User: The target is a DUF3253 domain-containing protein from Alphaproteobacteria, with this sequence: MTRPSDEANPAPRTEAEPAPGSFDEPVRKAILTHCADAGPGKSVDPSAVARALGGNPNDVVPWRALIRRIRAEATLLQDAGEIVVLRKGKPVDIRTAKGVIRLGLPSAGTDGE

The starting design is a 65-residue minibinder: GLSKREREILQDIIYPFLEEMQRRLEELQDMVLSGKISVEEYRRIEKELWERRDAGEIIYEYLLN

Computed backbone of the complex, before any changes:
Amino acid sequence: MTRPSDEANPAPRTEAEPAPGSFDEPVRKAILTHCADAGPGKSVDPSAVARALGGNPNDVVPWRALIRRIRAEATLLQDAGEIVVLRKGKPVDIRTAKGVIRLGLPSAGTDGE
Amino acid sequence: GLSKREREILQDIIYPFLEEMQRRLEELQDMVLSGKISVEEYRRIEKELWERRDAGEIIYEYLLN
């Protein structure tokens, strides 16, 4: 017996793209992979994550949607304690951060412990 | 190698440069999407700005570590 939430069967719904308000698996995986590759105590540029994912090459500004998706997913990861967001090497809340930020494993930054 | 204090001073020099490159990229995106510049002109300038930002990010990452 499957659960009622598992019985939704509209043809246009795909398993590859998450519903609004849920995590974005390709972006989540890219963020976590880049942070893991950088290693403990290091950080990565979100724009580098965006460029590695690529975008629709037919879009004039393919980075714009990816940056928004990356920031949205990073917020969920920050809240879950899976990454830290850093500004000038110090942990910040991505929601209030201004300027250039970086992403890292929870051990990132000398003061992050 | 650089001392901790030297790293901090250089971070203070480099970080505003990164912010300016990001601001210019965002402004450029707004310009092409509003039709104030052509797509061809946008791509040429975007390439230059990313090259500058990438160079600054290399230095900044070194200073953080």
């Amino acid at each position: 017996m499957t659960r009622p939430s598992d019985e939704a069967n509209p043809a246009p719904r795909t398993e590859a793209e998450p519903a609004p308000g849920s995590f974005d698996e390709p972006v989540r995986k890219a963020i976590l992979t880049h942070c893991a590759d950088a290693g403990p105590g290091k950080s990565v540029d979100p724009s580098a994550v965006a460029r590695a994912l690529g975008g629709n090459p037919n879009d004039v500004v393919p980075w714009r949607a990816l940056i928004r998706r990356i920031r949205a997913e990073a917020t969920l990861l920050q809240d879950a304690g899976e990454i830290v967001v850093l500004r000038k090497g110090k942990p910040v809340d991505i929601r209030t951060a201004k300027g250039v930020i970086r992403l890292g494993l929870p051990s990132a930054g000398t003061d992050g412990e | 190698g650089l001392s901790k204090r030297e790293r901090e001073i250089l971070q203070d020099i480099i970080y505003p440069f990164l912010e300016e490159m990001q601001r210019r990229l965002e402004e450029l995106q707004d310009m092409v999407l509003s039709g104030k510049i052509s797509v061809e002109e946008y791509r040429r300038i975007e390439k230059e700005l990313w090259e500058r930002r990438d160079a600054g990010e290399i230095i900044y990452e070194y200073l953080l570590n």

Which site does it address?

Reply: The site runs from the target's Val60, Val61, Trp63 and Arg64, across a polar patch around Asp45, Ser47 and Arg51, to Arg102 on a strand and the loops carrying Arg87, Lys88 and Val100. The binder lays two helices against it. All structures here are modelled, so read every effect on binding as a prediction, not a measurement.

User: Each step is compared with the working design, the best so far. Does W50Y+L64Q reduce binding to the target?

Reply: Yes, it reduces predicted binding. The binder's Trp50, on helix 2, rests against the target's Ser47 and Arg51, while its Leu64 only grazes target Ser43, Gly89 and Arg102. The replacements shrink a ring and make a hydrophobic position polar, but the variant has no reliable placement to show which matters.

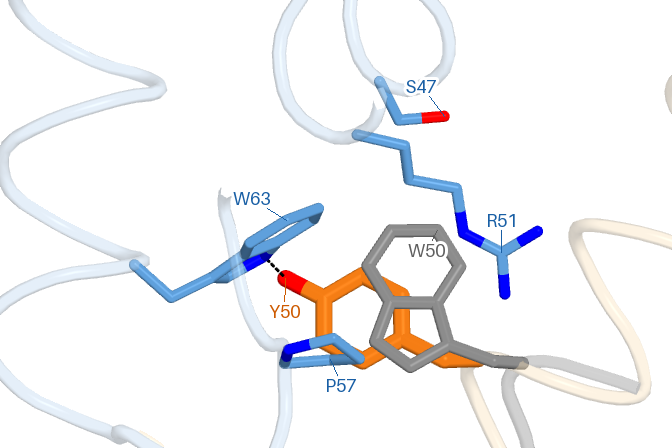
W50Y beside target Ser47, Arg51 and Trp63, with the old side chain gray, the new one orange and target residues blue. Here and below, any dashes link polar atoms that lie close in one sampled model; the discussion ignores those that don't recur across predictions.

User: After Q22N+E46D, does the binder attach better than before?

Reply: No, it is predicted to attach less well. Binder Gln22 on helix 1 brushes target Val100, and binder Glu46 on helix 2 brushes target Trp63. Each replacement keeps the functional group but shortens its reach by a carbon. Such faint contacts do not explain the decline, and the new arrangement is uncertain.

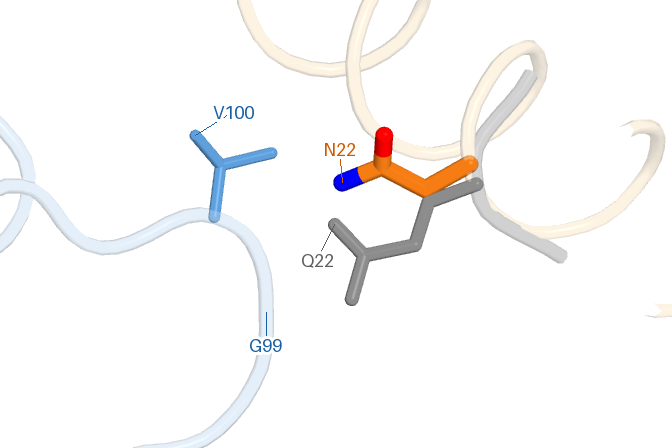
Q22N near target Gly99 and Val100.

User: Does Y15F+E57W sacrifice binding strength?

Reply: No, computed strength is about preserved, though the pair is not adopted. On binder helix 1, Phe15 keeps the tyrosine's packing against target Arg87, Lys88 and Val100, but loses its hydrogen bonds to Arg87 and the Val100 backbone.

On helix 2, Trp57 gives up the glutamate's salt bridge with target Arg102, removes a negative charge beside target Asp45, and lies against Val100 and Arg102. Elsewhere, binder Arg53 gains a hydrogen bond to target Ser47, while binder Tyr60 leaves Arg102. Gains and losses may cancel.

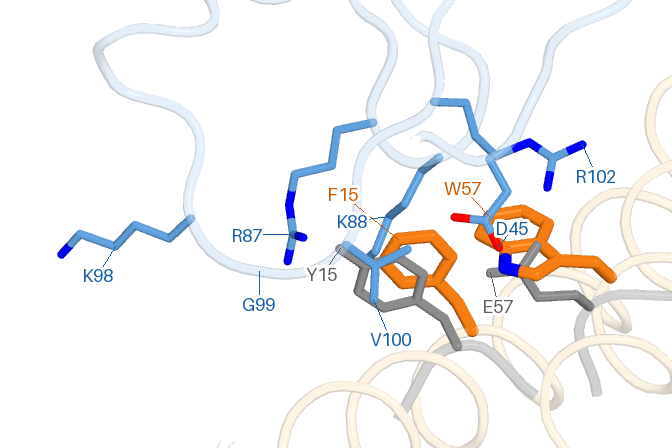
Y15F+E57W with target Asp45, Arg87, Lys88, Val100 and Arg102.

User: Rate Q29D+L33S for its effect on binding.

Reply: Harmful, most likely, according to the prediction. The binder's Gln29 and Leu33, on helix 1, both lean on target Val61, and Leu33 also meets target Arg64. A charged aspartate and a small polar serine may cover that valine poorly, although the variant cannot be placed with confidence.

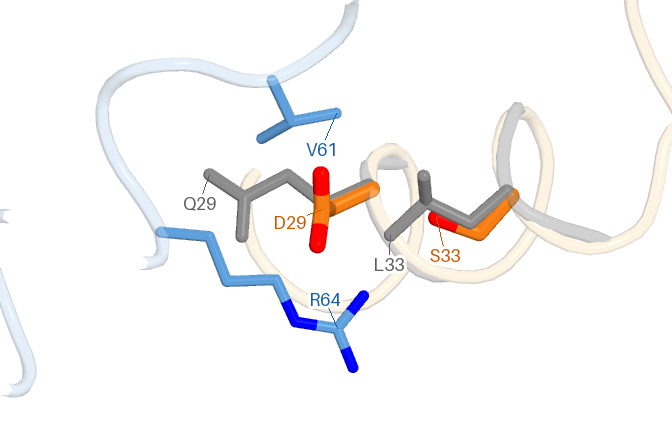
Q29D+L33S laid onto the earlier design's pose, beside target Val61 and Arg64.

User: Should I expect R43Y+N65L to boost binding?

Reply: No, expect a decline. Binder Arg43 on helix 2 has no consistent partner on the target, and the terminal Asn65 sits against target Lys42. Both positions become more hydrophobic, but with no dependable model of the new complex, the cause stays open.

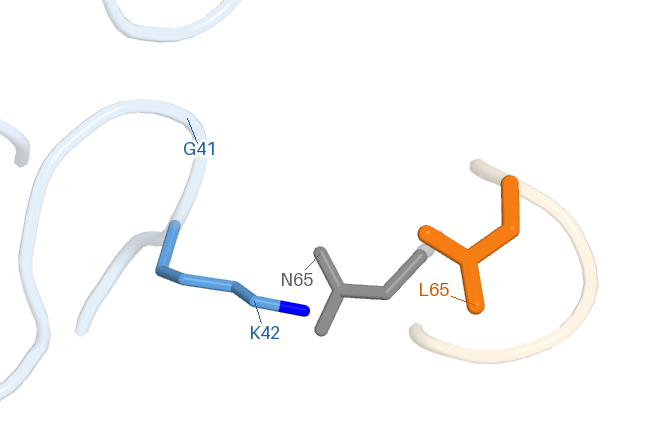
N65L next to target Gly41 and Lys42.

User: Should W50T be considered a downgrade from the working design?

Reply: Yes, a predicted downgrade, and here a single replacement is responsible. Threonine is small, polar and not especially suited to helices. This design may miss the tryptophan's nonpolar surface against target Ser47 and Arg51, or its helix 2 may be less steady. Where the threonine would sit is unclear.

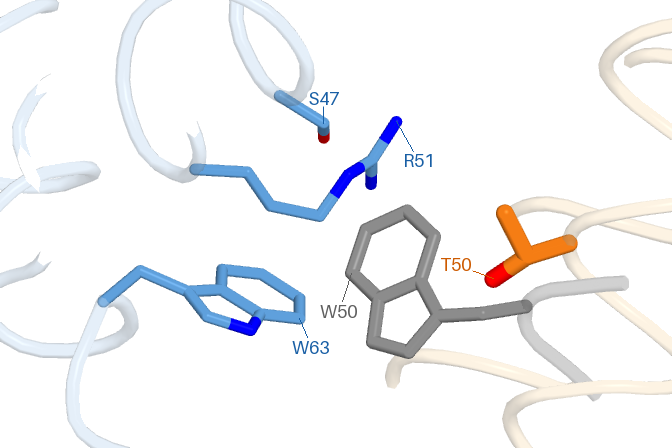
W50T with target Ser47, Arg51 and Trp63.

User: Does Y15M+E61Y reduce binding?

Reply: Yes, predicted binding falls sharply. Flexible methionine replaces the binder ring that lies on target Arg87, Lys88 and Val100. On helix 2, neutral tyrosine cannot reproduce the salt bridge from binder Glu61 to target Arg102. Either loss could matter, and no convincing bound arrangement emerges.

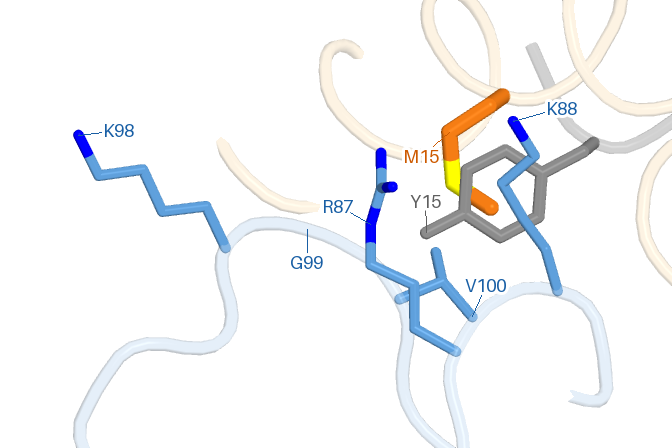
Y15M among target Arg87, Lys88 and Val100.

User: Does the binder attach better after Y15Q+N65D?

Reply: No, it is expected to attach less well. Glutamine can form hydrogen bonds but lacks the broad face that binder Tyr15 presents to the target's loops. An aspartate at the binder's end could in principle attract target Lys42, but the model is too uncertain to show that or to separate the two effects.

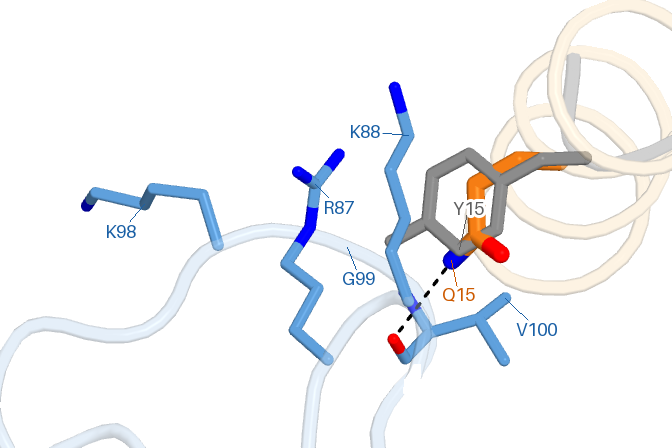
Y15Q beside target Arg87, Lys88 and Val100.

User: Does Y42M+R53G sacrifice binding strength?

Reply: Yes, a great deal of predicted strength is lost. On binder helix 2, Tyr42 contacts target Val61 and Arg53 forms a salt bridge with target Asp45. Glycine removes that charge and tends to loosen helices, while methionine gives up the ring. Any of these could contribute, and the variant's position is unresolved.

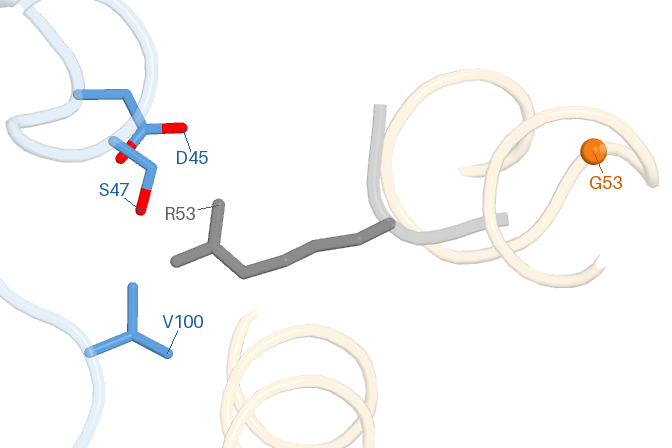
R53G laid onto the earlier design's pose, with target Asp45, Ser47 and Val100.

User: How would you rate D54Y?

Reply: Most likely harmful to modelled binding. Binder Asp54, on helix 2, pairs with the positive charge of target Arg51. Tyrosine removes the attraction and adds bulk, a plausible cause even without a trustworthy structure of the variant. The starting sequence remains the working design.

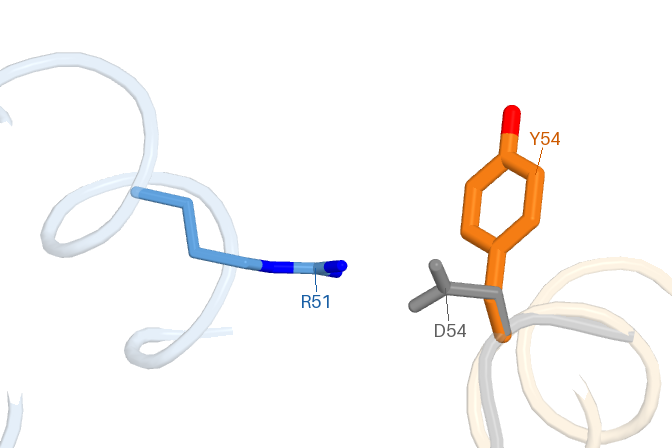
D54Y laid onto the earlier design's pose, near target Arg51.

User: Should I expect Q22D+E61D to boost binding?

Reply: Yes, a large boost is predicted, and this becomes the working design. Locally, little changes: binder Asp22 still only skims target Val100, and binder Asp61 keeps the salt bridge with target Arg102. Elsewhere, the binder's Glu26 gains a backbone hydrogen bond with target Arg64, its Gln29 also hydrogen bonds to that arginine, and its Leu64 settles against Arg102.

The shorter side chains may let the helices seat better, and added negative charge may suit this arginine-rich site. Neither replacement can take the credit alone.

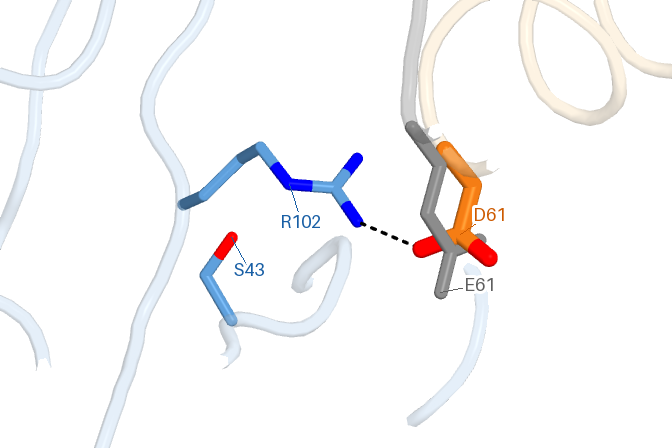
E61D with target Ser43 and Arg102.

User: Is Y15D+Q29L a downgrade from that working design?

Reply: Yes, a severe predicted downgrade. Aspartate might seem a match for target Arg87, but it cannot supply the ring that binder Tyr15 lays on target Lys88 and Val100. Leucine cannot make the hydrogen bond from binder Gln29 to target Arg64, and its branched shape may fit poorly. The complex is too ill-defined to tell these apart.

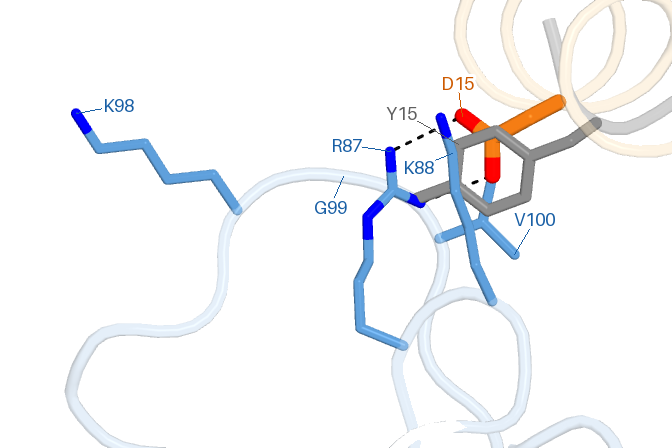
Y15D near target Arg87, Lys88 and Val100.

User: Does Q29A reduce binding?

Reply: No, it increases predicted binding and is carried forward. Binder Ala29 loses the hydrogen bond to target Arg64 but still nestles against target Val61 and Trp63. The binder's Glu26 now lies against Trp63 and forms a salt bridge with Arg64, and its Tyr42 hydrogen bonds to Trp63. A small side chain here probably leaves room for neighbours to engage.

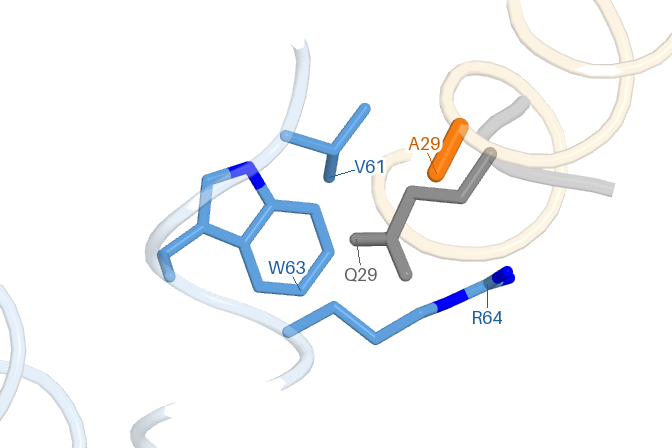
Q29A with target Val61, Trp63 and Arg64.

User: After E26D, does the binder attach better?

Reply: No, it is predicted to attach about as before, so Glu26 stays. Binder Asp26 keeps the salt bridge and backbone hydrogen bond with target Arg64 but no longer rests on target Trp63. Binder Ala29 gains contact with Arg64, while binder Asn65 loses a backbone hydrogen bond with target Lys42. Either acid seems able to serve the arginine.

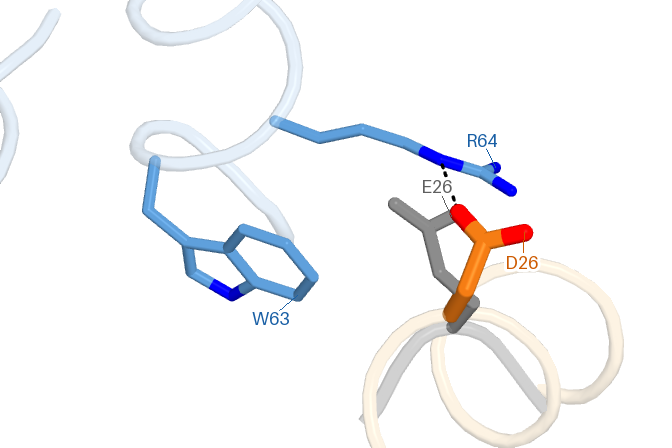
E26D beside target Trp63 and Arg64.

User: Does W50Y+D61W sacrifice binding strength?

Reply: Yes, computed strength drops. In the working design, binder Trp50 spans target Ser47, Arg51 and Trp63, whereas tyrosine keeps only Trp63. Binder Trp61 forfeits the salt bridge and merely grazes target Ser43 and Arg102. The binder's Tyr60 also comes off Arg102, and its Asn65 loses the backbone hydrogen bond with target Lys42. The missing charge pair is a reasonable suspect, but this step does not isolate it.

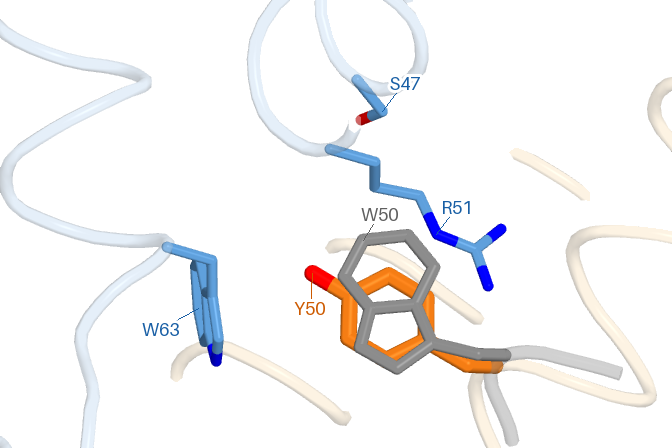
W50Y near target Ser47, Arg51 and Trp63.

User: Rate E19Y as a change to binding.

Reply: Neutral, most likely, in the prediction, and it is not kept. Binder Glu19 on helix 1 lies over target Gly99 and Val100, while tyrosine meets only Gly99. The glutamate's initial salt bridge with target Arg87 is already absent from the working design, which may be why its charge is dispensable.

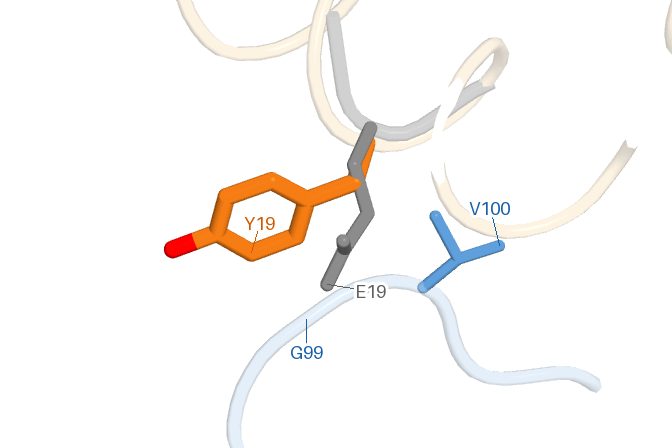
E19Y with target Gly99 and Val100.

User: Should I expect a boost from D22F+E57P?

Reply: No, expect a steep decline. Proline at binder position 57 removes a salt bridge with target Arg102 and, lacking a backbone amide hydrogen, may distort helix 2. Phenylalanine puts a bulky ring in place of a small acid near target Val100. No credible bound structure is available to apportion the damage.

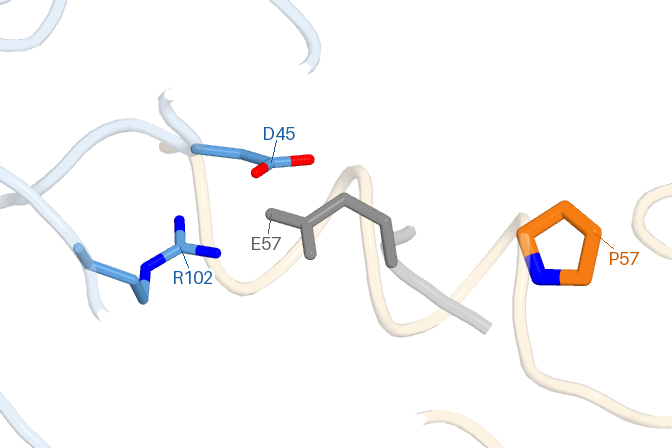
E57P laid onto the earlier design's pose, with target Asp45 and Arg102.

User: Should E57H+L64Y count as a downgrade?

Reply: No, it is a predicted upgrade, and both replacements join the working design. Binder His57 still touches target Asp45, without the glutamate's repelling charge, and trades the salt bridge with target Arg102 for a hydrogen bond. Binder Tyr64 lies against target Lys88, whereas the leucine meets Arg102.

Binder Arg53 also gains a hydrogen bond to target Ser47. Against that, the binder's Asp54 approaches the like-charged Asp45, its Glu19 leaves target Val100, and its Asn65 loses the backbone hydrogen bond with target Lys42. Charge relief at position 57, the new packing, or both may outweigh those costs.

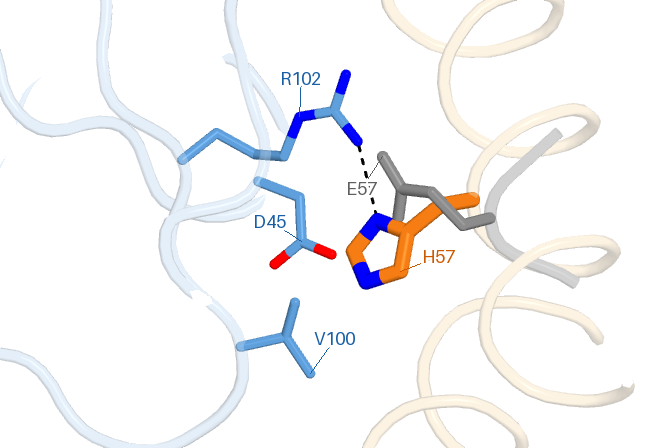
E57H among target Asp45, Val100 and Arg102.

User: Does W50I reduce binding?

Reply: No, predicted binding holds, though with no clear gain Trp50 stays. Isoleucine gives up the broad contact with target Ser47, Arg51 and Trp63, only brushing Arg51. Meanwhile binder Leu18 meets target Val100, and binder Tyr60 hydrogen bonds to the backbone of target Gly89, which may compensate. Isoleucine is more hydrophobic than threonine, but the surrounding design also differs from that in the W50T step, so the two are not directly comparable.

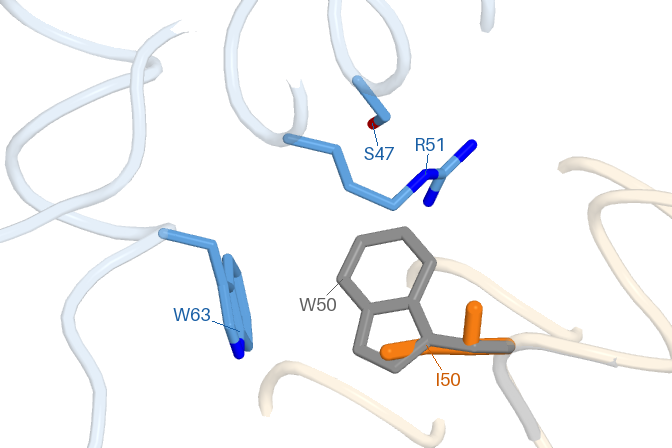
W50I beside target Ser47, Arg51 and Trp63.

User: Which design is best overall?

Reply: The one carrying Q22D+Q29A+E57H+E61D+L64Y. It is predicted to bind far better than the start, with a confidently modelled interface. Its sequence is: GLSKREREILQDIIYPFLEEMDRRLEELADMVLSGKISVEEYRRIEKELWERRDAGHIIYDYLYN

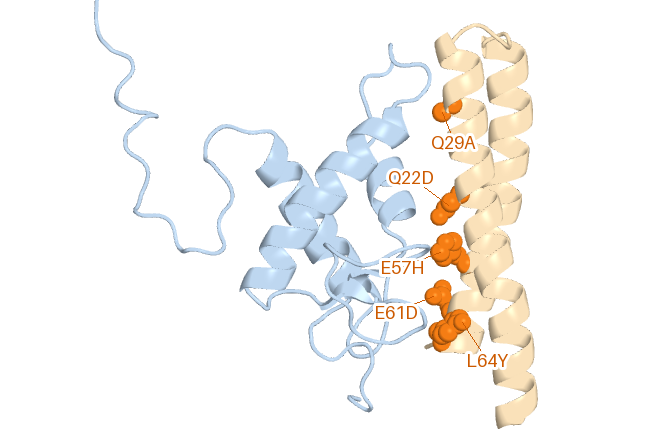
The whole final complex, with the target pale blue, the binder pale orange and side chains that differ from the start as orange spheres.

User: What does this target want from a binder?

Reply: The predictions favor acids facing the target's arginines: binder Glu26 or Asp26, along with Asp30, at Arg64, binder Asp54 at Arg51, and binder Asp61 at Arg102. Near the target's own Asp45, they favor binder Arg53 and a histidine at position 57. The gains with Asp61 and His57 come in pairs, with Asp22 and Tyr64 respectively, so their individual worth is unknown.

For packing, they favor an aromatic ring at binder position 15 against target Arg87, Lys88 and Val100, although every step there includes a second replacement. Over target Val60, Val61 and Trp63, they favor a small alanine at binder position 29, surrounded by Leu25, Val32, Leu33, Val39 and Tyr42. Binder position 50 suits tryptophan, with isoleucine tolerated in the final design.

They argue against threonine at binder position 50 and tyrosine at 54, at least in the starting design. Less directly, the paired steps warn against losing the ring at 15, making the patch at 29 and 33 more polar, putting large aromatics at 61, and placing glycine or proline in the contact face of helix 2.